A surface that sets clusters of carboxylates beside exposed aromatic rings poses a double problem for a binder, which must cover the nonpolar groups while compensating any charge it takes out of water. Spectinomycin 9-adenylyltransferase from Bacillales presents such a site, approached here with a series of nanobody variants. All structures and changes in binding are computed predictions, not experimental observations.

The target sequence is: MNQQVILDNVTCLLKEELSDSVIGIYLHGSMAMGCYNPTQSDIDILVIIREKQPIDIYKKIARKLINIEDKMNLIKGFELSIVMEAFADKFIYPTPFEFHYSSFHKEKYRTDENYFCGGYEDPDLAAHFVITYNRGIVLFGEQIKDVIKPIDKRYYIESIKSDIEDALEGITDNPIYFVLNLSRVLLYLKESVISSKKEAGEWALNLVPTEYKGVIAKCLAKYNNEVEYLNLSKITLLNYATYMLKEIEEITIQE

The starting nanobody is: EVQLVESGGGLVQAGGSLRLSCAASGFRVRLRPMDWYRQAPGKQRVVVASITKKGIKFYSNSVKGRFTISRDNAKNTVYLQMNSLKPEDTAVYYCAAYSNDDLEPGRWYWGQGTQVTVSS

This is the structural model for those sequences.
């Protein structure tokens, strides 16, 4: 899979449909961080525009995104949001967005010409702005730091802590998600580093007691497609989650 | 193993209210987009309400303003509050979940359904 071909195709369609309205097209998430895995990762894109566009333009973008995903056999596909410049400049929580596309919306966009996800507010955009500001790549347009203003780090902390709020209930059903997100929260709280799940897991291997290194190593191996199956007991996963939540809580109290 | 179990259906007079519940096991409702569908006798199954992972709610035109989808992460349950019920709301109601997590490619899971009957 050629990452640059994917990015060129999506950049081209956005420039074509949005023309002068585009201020910037920014890559973020795991692909921007050099950790893209085609079986595990979305392709995360943030688009900043000058002004509202007709809804038909956004629907056409959705159809063209679907065409790229189908032609290139993308497994997880795009996660893309279009936001007006005013909200990149003066941050509002939750953040208004013009258009959102993800794999959840794909079949609805494909089969229902009246379906549209836009004109709502999204609390996750705070985290997307923080990630883009710190680790994003410009695919087209203005430099990120000229367009997106810094956002209070508390929004990012809330976002990443919410990812783990039900870790004890969920880790046995979603082990890779929770093992790596617990590591990502701990990394940010200890080091103020905005990281990918892969980077956080690798960092945590050097930190955690020996009894928990295996949990992280196995989740990283599955995340990197080095193994077909994840062999971890329920008890091992719960002990890891309990340990990491305690470490996270201790840091939070000290602040 | 993913399971979705609907409950709360029954017989109600027009203008009345019901609350449907969808209890999930094998995944967290917080991590998944969720839909309510309905199927009237002899008709196709159609979506009536959706809630995204981010909490954004969608409704079909026929139920907008009358139905509310919500979820309770602590109980791992999704709800459909149905107010001002009409005879045309009579159907089997299904809970559906979309999963696109790091262990499986994207797919839909379905419950067995719960009957709602609205009498005039």
């Amino acid at each position: 899979m050629n990452q640059q071909v994917i990015l060129d195709n999506v950049t081209c369609l956005l420039k074509e449909e949005l023309s002068d309205s585009v201020i910037g097209i920014y890559l973020h998430g795991s692909m921007a961080m050099g950790c893209y895995n085609p079986t595990q990762s979305d392709i995360d894109i943030l688009v900043i525009i000058r002004e509202k566009q007709p809804i038909d333009i956004y629907k056409k973008i959705a159809r063209k995104l679907i065409n790229i995903e189908d032609k290139m056999n993308l497994i997880k596909g795009f996660e893309l949001s279009i936001v007006m410049e005013a909200f990149a400049d003066k941050f509002i929580y939750p953040t208004p967005f013009e258009f959102h596309y993800s794999s959840f919306h794909k079949e609805k966009y494909r089969t229902d010409e009246n379906y549209f996800c836009g004109g709502y507010e999204d609390p996750d955009l705070a985290a997307h702005f923080v990630i883009t500001y710190n680790r994003g790549i410009v695919l087209f347009g203005e430099q990120i730091k000229d367009v997106i203003k810094p956002i209070d780090k508390r929004y990012y902390i809330e976002s990443i802590k919410s990812d783990i709020e039900d870790a004890l209930e969920g880790i046995t059903d979603n082990p890779i998600y929770f093992v790596l997100n617990l590591s990502r929260v701990l990394l940010y709280l200890k080091e103020s580093v905005i990281s990918s799940k892969k980077e956080a897991g690798e960092w945590a291997l050097n930190l955690v007691p020996t009894e928990y290194k295996g949990v992280i190593a196995k989740c990283l191996a599955k995340y990197n497609n080095e193994v077909e199956y994840l062999n971890l007991s329920k008890i091992t996963l719960l002990n890891y989650a309990t340990y990491m939540l305690k470490e996270i809580e201790e840091i939070t109290i000290q602040e | 193993e993913v399971q979705l179990v609907e409950s709360g259906g029954g017989l109600v007079q027009a203008g009345g209210s019901l609350r449907l519940s969808c209890a999930a096991s094998g995944f967290r409702v917080r991590l998944r987009p969720m839909d309510w569908y309905r199927q009237a006798p002899g008709k196709q199954r159609v979506v009536v309400a959706s809630i995204t992972k981010k909490g954004i709610k969608f409704y079909s035109n026929s139920v907008k303003g009358r139905f509310t989808i919500s979820r309770d992460n602590a109980k791992n349950t999704v709800y459909l509050q149905m107010n001002s019920l009409k005879p045309e709301d009579t159907a089997v109601y299904y809970c559906a979940a979309y999963s696109n997590d790091d262990l499986e490619p994207g797919r839909w899971y379905w419950g067995q359904g719960t009957q709602v009957t609205v009498s005039s």

Numbering runs sequentially along each chain and follows no antibody scheme. Each round modifies the best design so far, called the reference, and is judged against it.

The first round evaluates R28->K + Y98->H, and the result is a looser predicted binder than the starting design. In the reference, R28 of CDR1 forms a salt bridge with target D166 and rests on E169 and G170, while Y98 of CDR3 lies against target S103 and F104. Lysine keeps the charge but lacks the broad guanidinium group, and histidine offers a smaller, more polar ring. The variant cannot be placed reliably on the target, however, and neither change can be blamed alone.

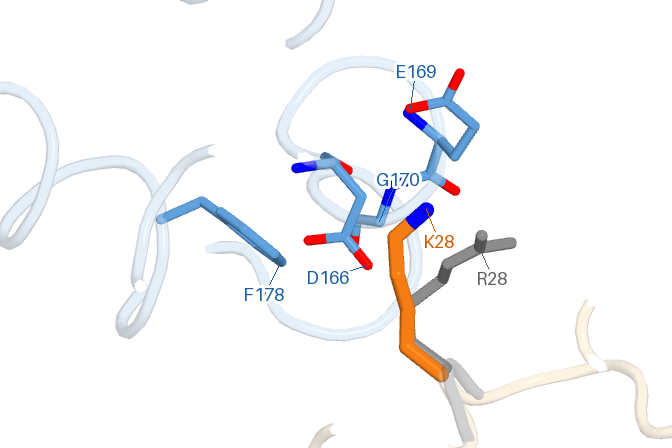
R28->K is overlaid on the earlier pose near target D166, E169 and G170, with the old side chain gray, the new one orange and target residues blue. Each close-up shows one of several predicted models, with close polar atoms joined by dashes; some don't hold up in repeat predictions, and the text doesn't count them.

In the next round, N100->Q renders the modelled binder less sticky toward the target. N100 in CDR3 sits against target K76 and hydrogen bonds to it through its own backbone. Glutamine could in principle keep that bond, so its extra methylene may simply fit poorly, though there is no dependable pose to confirm this.

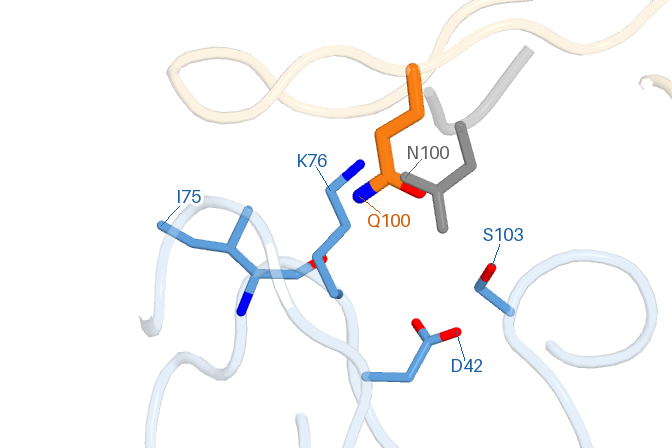
N100->Q is overlaid on the earlier pose near target I75, K76 and S103.

With K54->Y in place, the nanobody is predicted to bind far worse. K54 in CDR2 pairs with target E79 and D124 and also lies against D122. The variant's placement is uncertain, but replacing a cation with a bulky neutral ring plausibly leaves this acidic cluster without a partner. The starting design remains the reference.

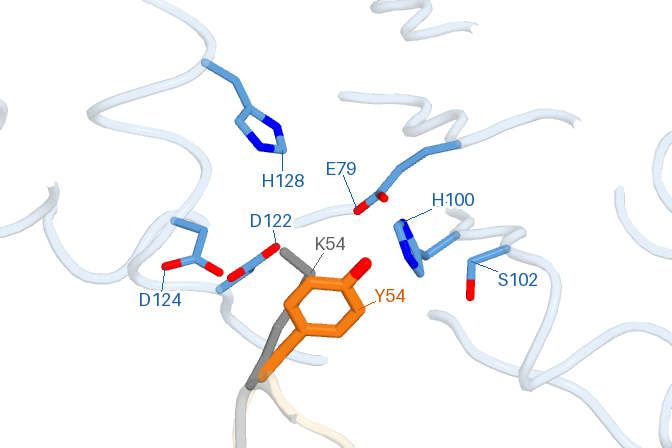
K54->Y is overlaid on the earlier pose near target E79, D122 and D124.

P33->D is expected to improve binding greatly. Proline at this CDR1 position touches target F104, and so does aspartate, so the contacts do not explain the gain. Release of proline's backbone constraint may let the loop settle more favorably. D33 is carried forward in the new reference.

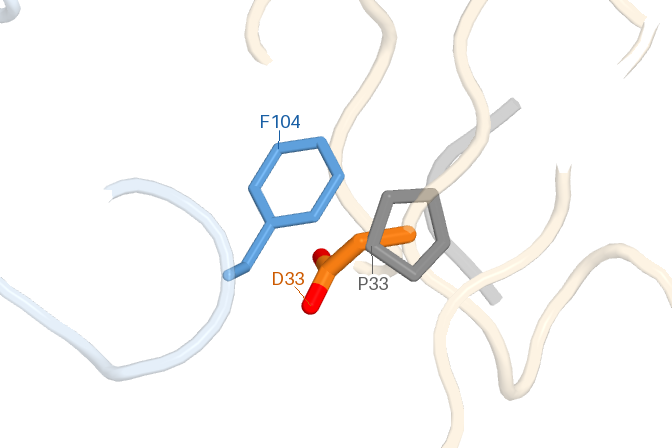
P33->D is shown beside target F104.

Given Y98->M + W108->F, the model expects sharply diminished binding. In the reference, binder Y98 hydrogen bonds to target S103 and covers both S103 and F104, and W108, also in CDR3, leans on F104. Methionine retains only the F104 contact, and the smaller ring at 108 finds no lasting partner. Thinner packing and the lost hydrogen bond are likely causes, although the two changes cannot be separated.

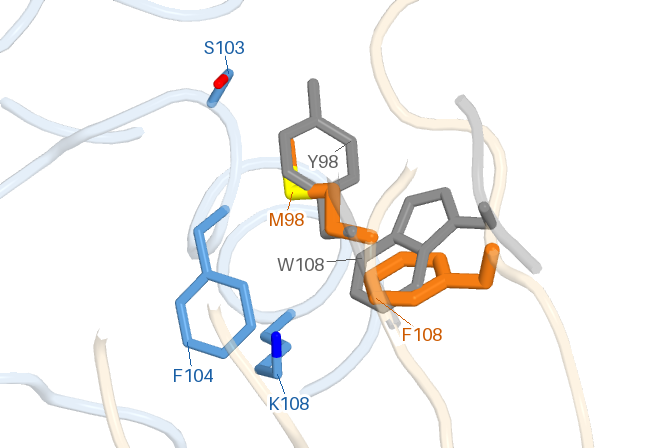
Y98->M + W108->F is shown with target S103, F104 and K108.

The likely effect of D33->E + D101->N is that computed binding gets weaker. Binder E33 still meets target F104, and N101 in CDR3 settles against target N174, which D101 only grazed. Other contacts appear, including a backbone hydrogen bond from binder D102 to N174, but binder R28 loses its salt bridge to target D166 and binder R30 its hydrogen bond to the target D163 backbone. These CDR1 losses may outweigh the gains, and which change causes them is unresolved.

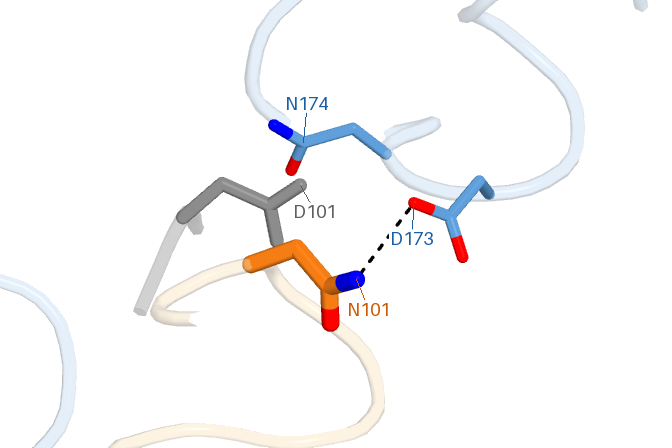
D101->N is shown near target D173 and N174, with the old binder overlaid on the new pose.

Evaluating T52->S + Y98->L gives a much looser predicted binder than the reference. T52 in CDR2 only brushes target F104, whereas binder Y98 engages both S103 and F104. Neither replacement holds a persistent contact, and binder K54 also loses a salt bridge to target D163. The tyrosine has more to lose and is the likelier cause, but it is not tested alone.

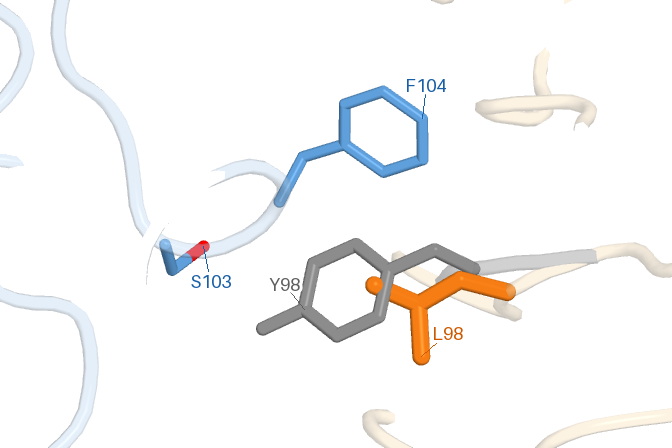
Y98->L is shown with target S103 and F104.

R30->Y makes the binder less sticky in the model. R30 in CDR1 forms a salt bridge with target D166 and hydrogen bonds to the backbone of S162 and D163. Tyrosine still lies against D166 but supplies none of these polar interactions, which suggests that bulk alone serves this acidic stretch poorly.

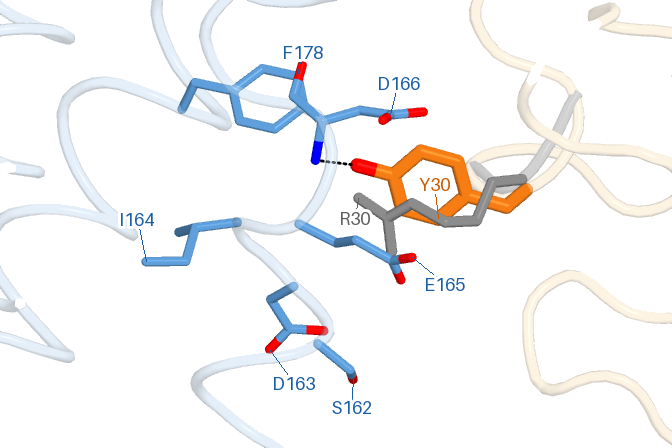
R30->Y is shown with target S162, D163, E165 and D166.

With F27->I in place, predicted binding is about the same. F27 in CDR1 makes only glancing contact with target D173 and N174, and isoleucine makes none that persists. Apparently little is at stake here, and the reference keeps F27.

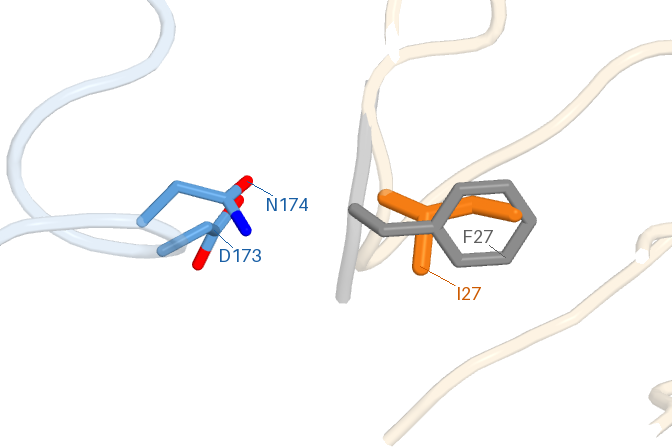
F27->I is shown near target D173 and N174.

F58->S is expected to leave binding essentially as it is. F58 in CDR2 rests on target H105, C117 and Y120, while serine reaches only Y120. That so much contact can go without evident cost suggests that the ring contributes little net benefit. The change is not retained.

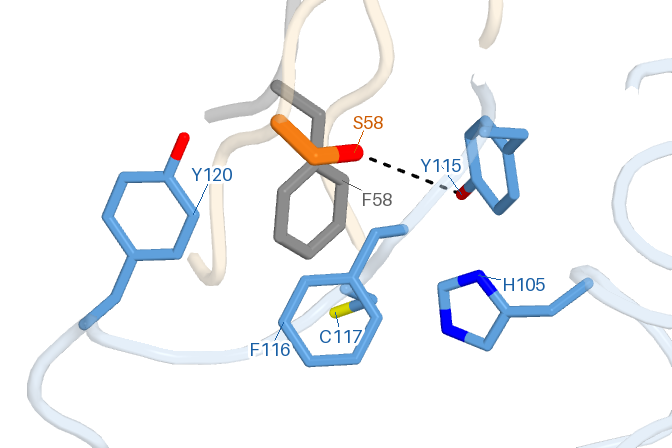
F58->S is shown with target H105, C117 and Y120.

Given D101->T, the model expects improved binding. The binder's aspartate only skims target Q40, K76 and N174, whereas threonine fits against N174 and hydrogen bonds to the backbone of D173. A neutral hydroxyl plausibly suits the neighborhood of D173 better than another carboxylate. Elsewhere, binder R30 gains a salt bridge to target E165, and binder L31 and Y37 reach target D166 and K108, respectively. Binder R28 lets go of target D166, E169 and G170, so losing those contacts need not be decisive. T101 joins D33 in the reference.

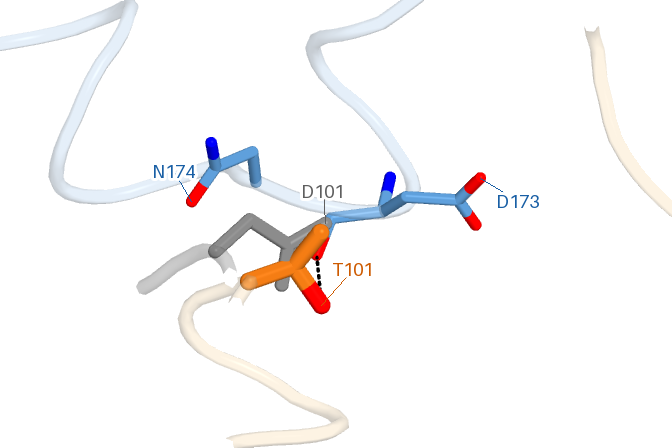
D101->T is shown near target D173 and N174, with the old binder overlaid on the new pose.

The likely effect of K57->R is that modelled binding gets neither stronger nor weaker. Either cation at this CDR2 position scarcely reaches target Y120. The salt bridge between binder R30 and target E165 disappears without apparent penalty, and the reference keeps K57.

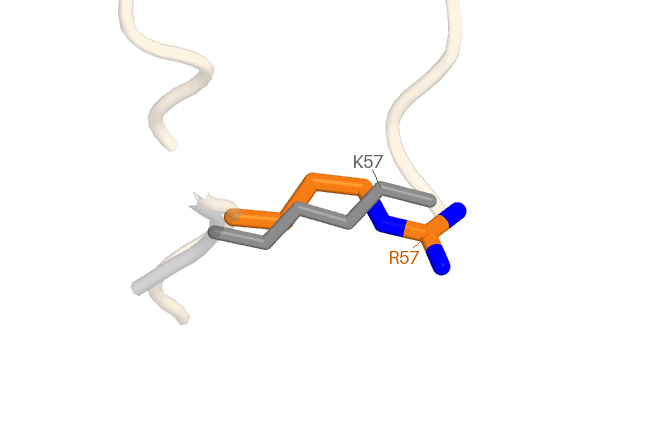
K57->R is shown with no target residue close enough to be drawn.

When R30->K is evaluated, the result is a binder predicted to be about as tight as the reference. Arginine pairs with target E165 and D166, and lysine with D166 and E169. Set beside the tyrosine result, this suggests that a positive charge near D166 matters more than the group carrying it. The reference is unchanged.

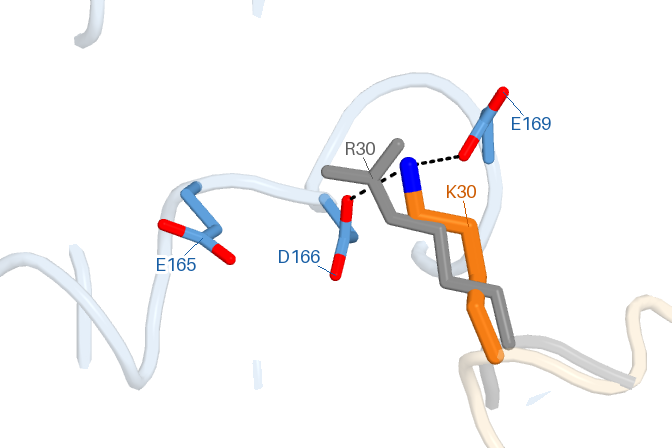
R30->K is shown with target E165, D166 and E169.

R30->K + F58->I renders the modelled binder stickier toward the target. K30 keeps the salt bridge to target D166, though not the one to E165. I58 retains the phenylalanine's contacts with target C117 and Y120 and adds Y115. Nearby, binder I56 trades target P123 for Y120, and binder Y59 loses a backbone hydrogen bond to Y120. Because R30->K alone makes little difference, the gain probably comes from isoleucine, at least alongside K30, and its branched shape may fit this patch better than a flat ring or a small serine. Both changes are kept.

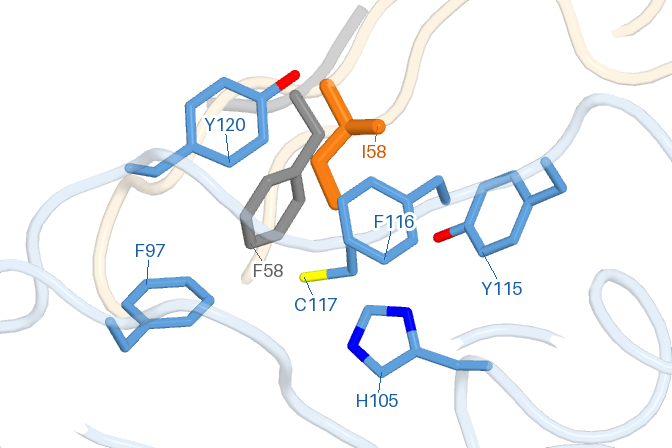
F58->I is shown with target Y115, C117 and Y120.

The best design of the series thus carries R30->K + P33->D + F58->I + D101->T. Its interface is modelled with confidence, and it is predicted to bind far better than the start.

Its sequence is: EVQLVESGGGLVQAGGSLRLSCAASGFRVKLRDMDWYRQAPGKQRVVVASITKKGIKIYSNSVKGRFTISRDNAKNTVYLQMNSLKPEDTAVYYCAAYSNTDLEPGRWYWGQGTQVTVSS

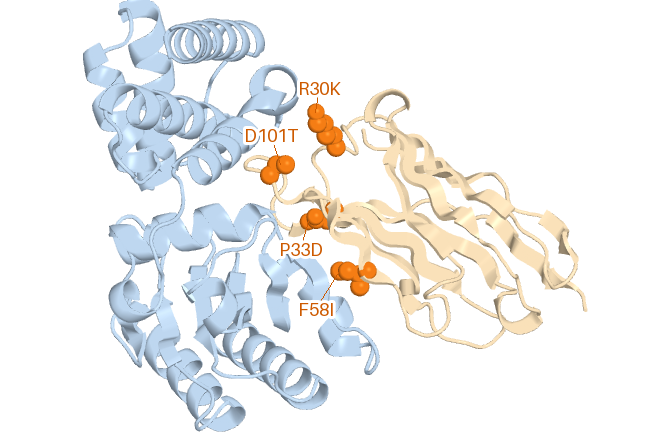
The final complex is shown with the target pale blue, the binder pale orange and the side chains that differ from the start as orange spheres.

The predictions favor a binder that meets the target's acidic patches with cations: lysine at 54 for target D124 and D163, and lysine or arginine at 30 for target D166. Tyrosine is disfavored at both positions. The final model also pairs binder R32 with target D173 and binder D35 with target K108, although neither position is varied. Around target F104, the predictions strongly prefer aspartate to proline at binder position 33, and they favor keeping Y98 and W108, with the caveat that these aromatics are only replaced in paired changes.

Along target D173 to Y177, the binder's CDR3 attaches through D102 and L103, and threonine is preferred to aspartate at 101, while lengthening N100 beside target K76 is best avoided. Binder positions 27 and 57 appear peripheral and tolerate the substitutions tried. Against the patch formed by target Y115, C117 and Y120, the predictions favor a branched aliphatic side chain, isoleucine, at binder position 58.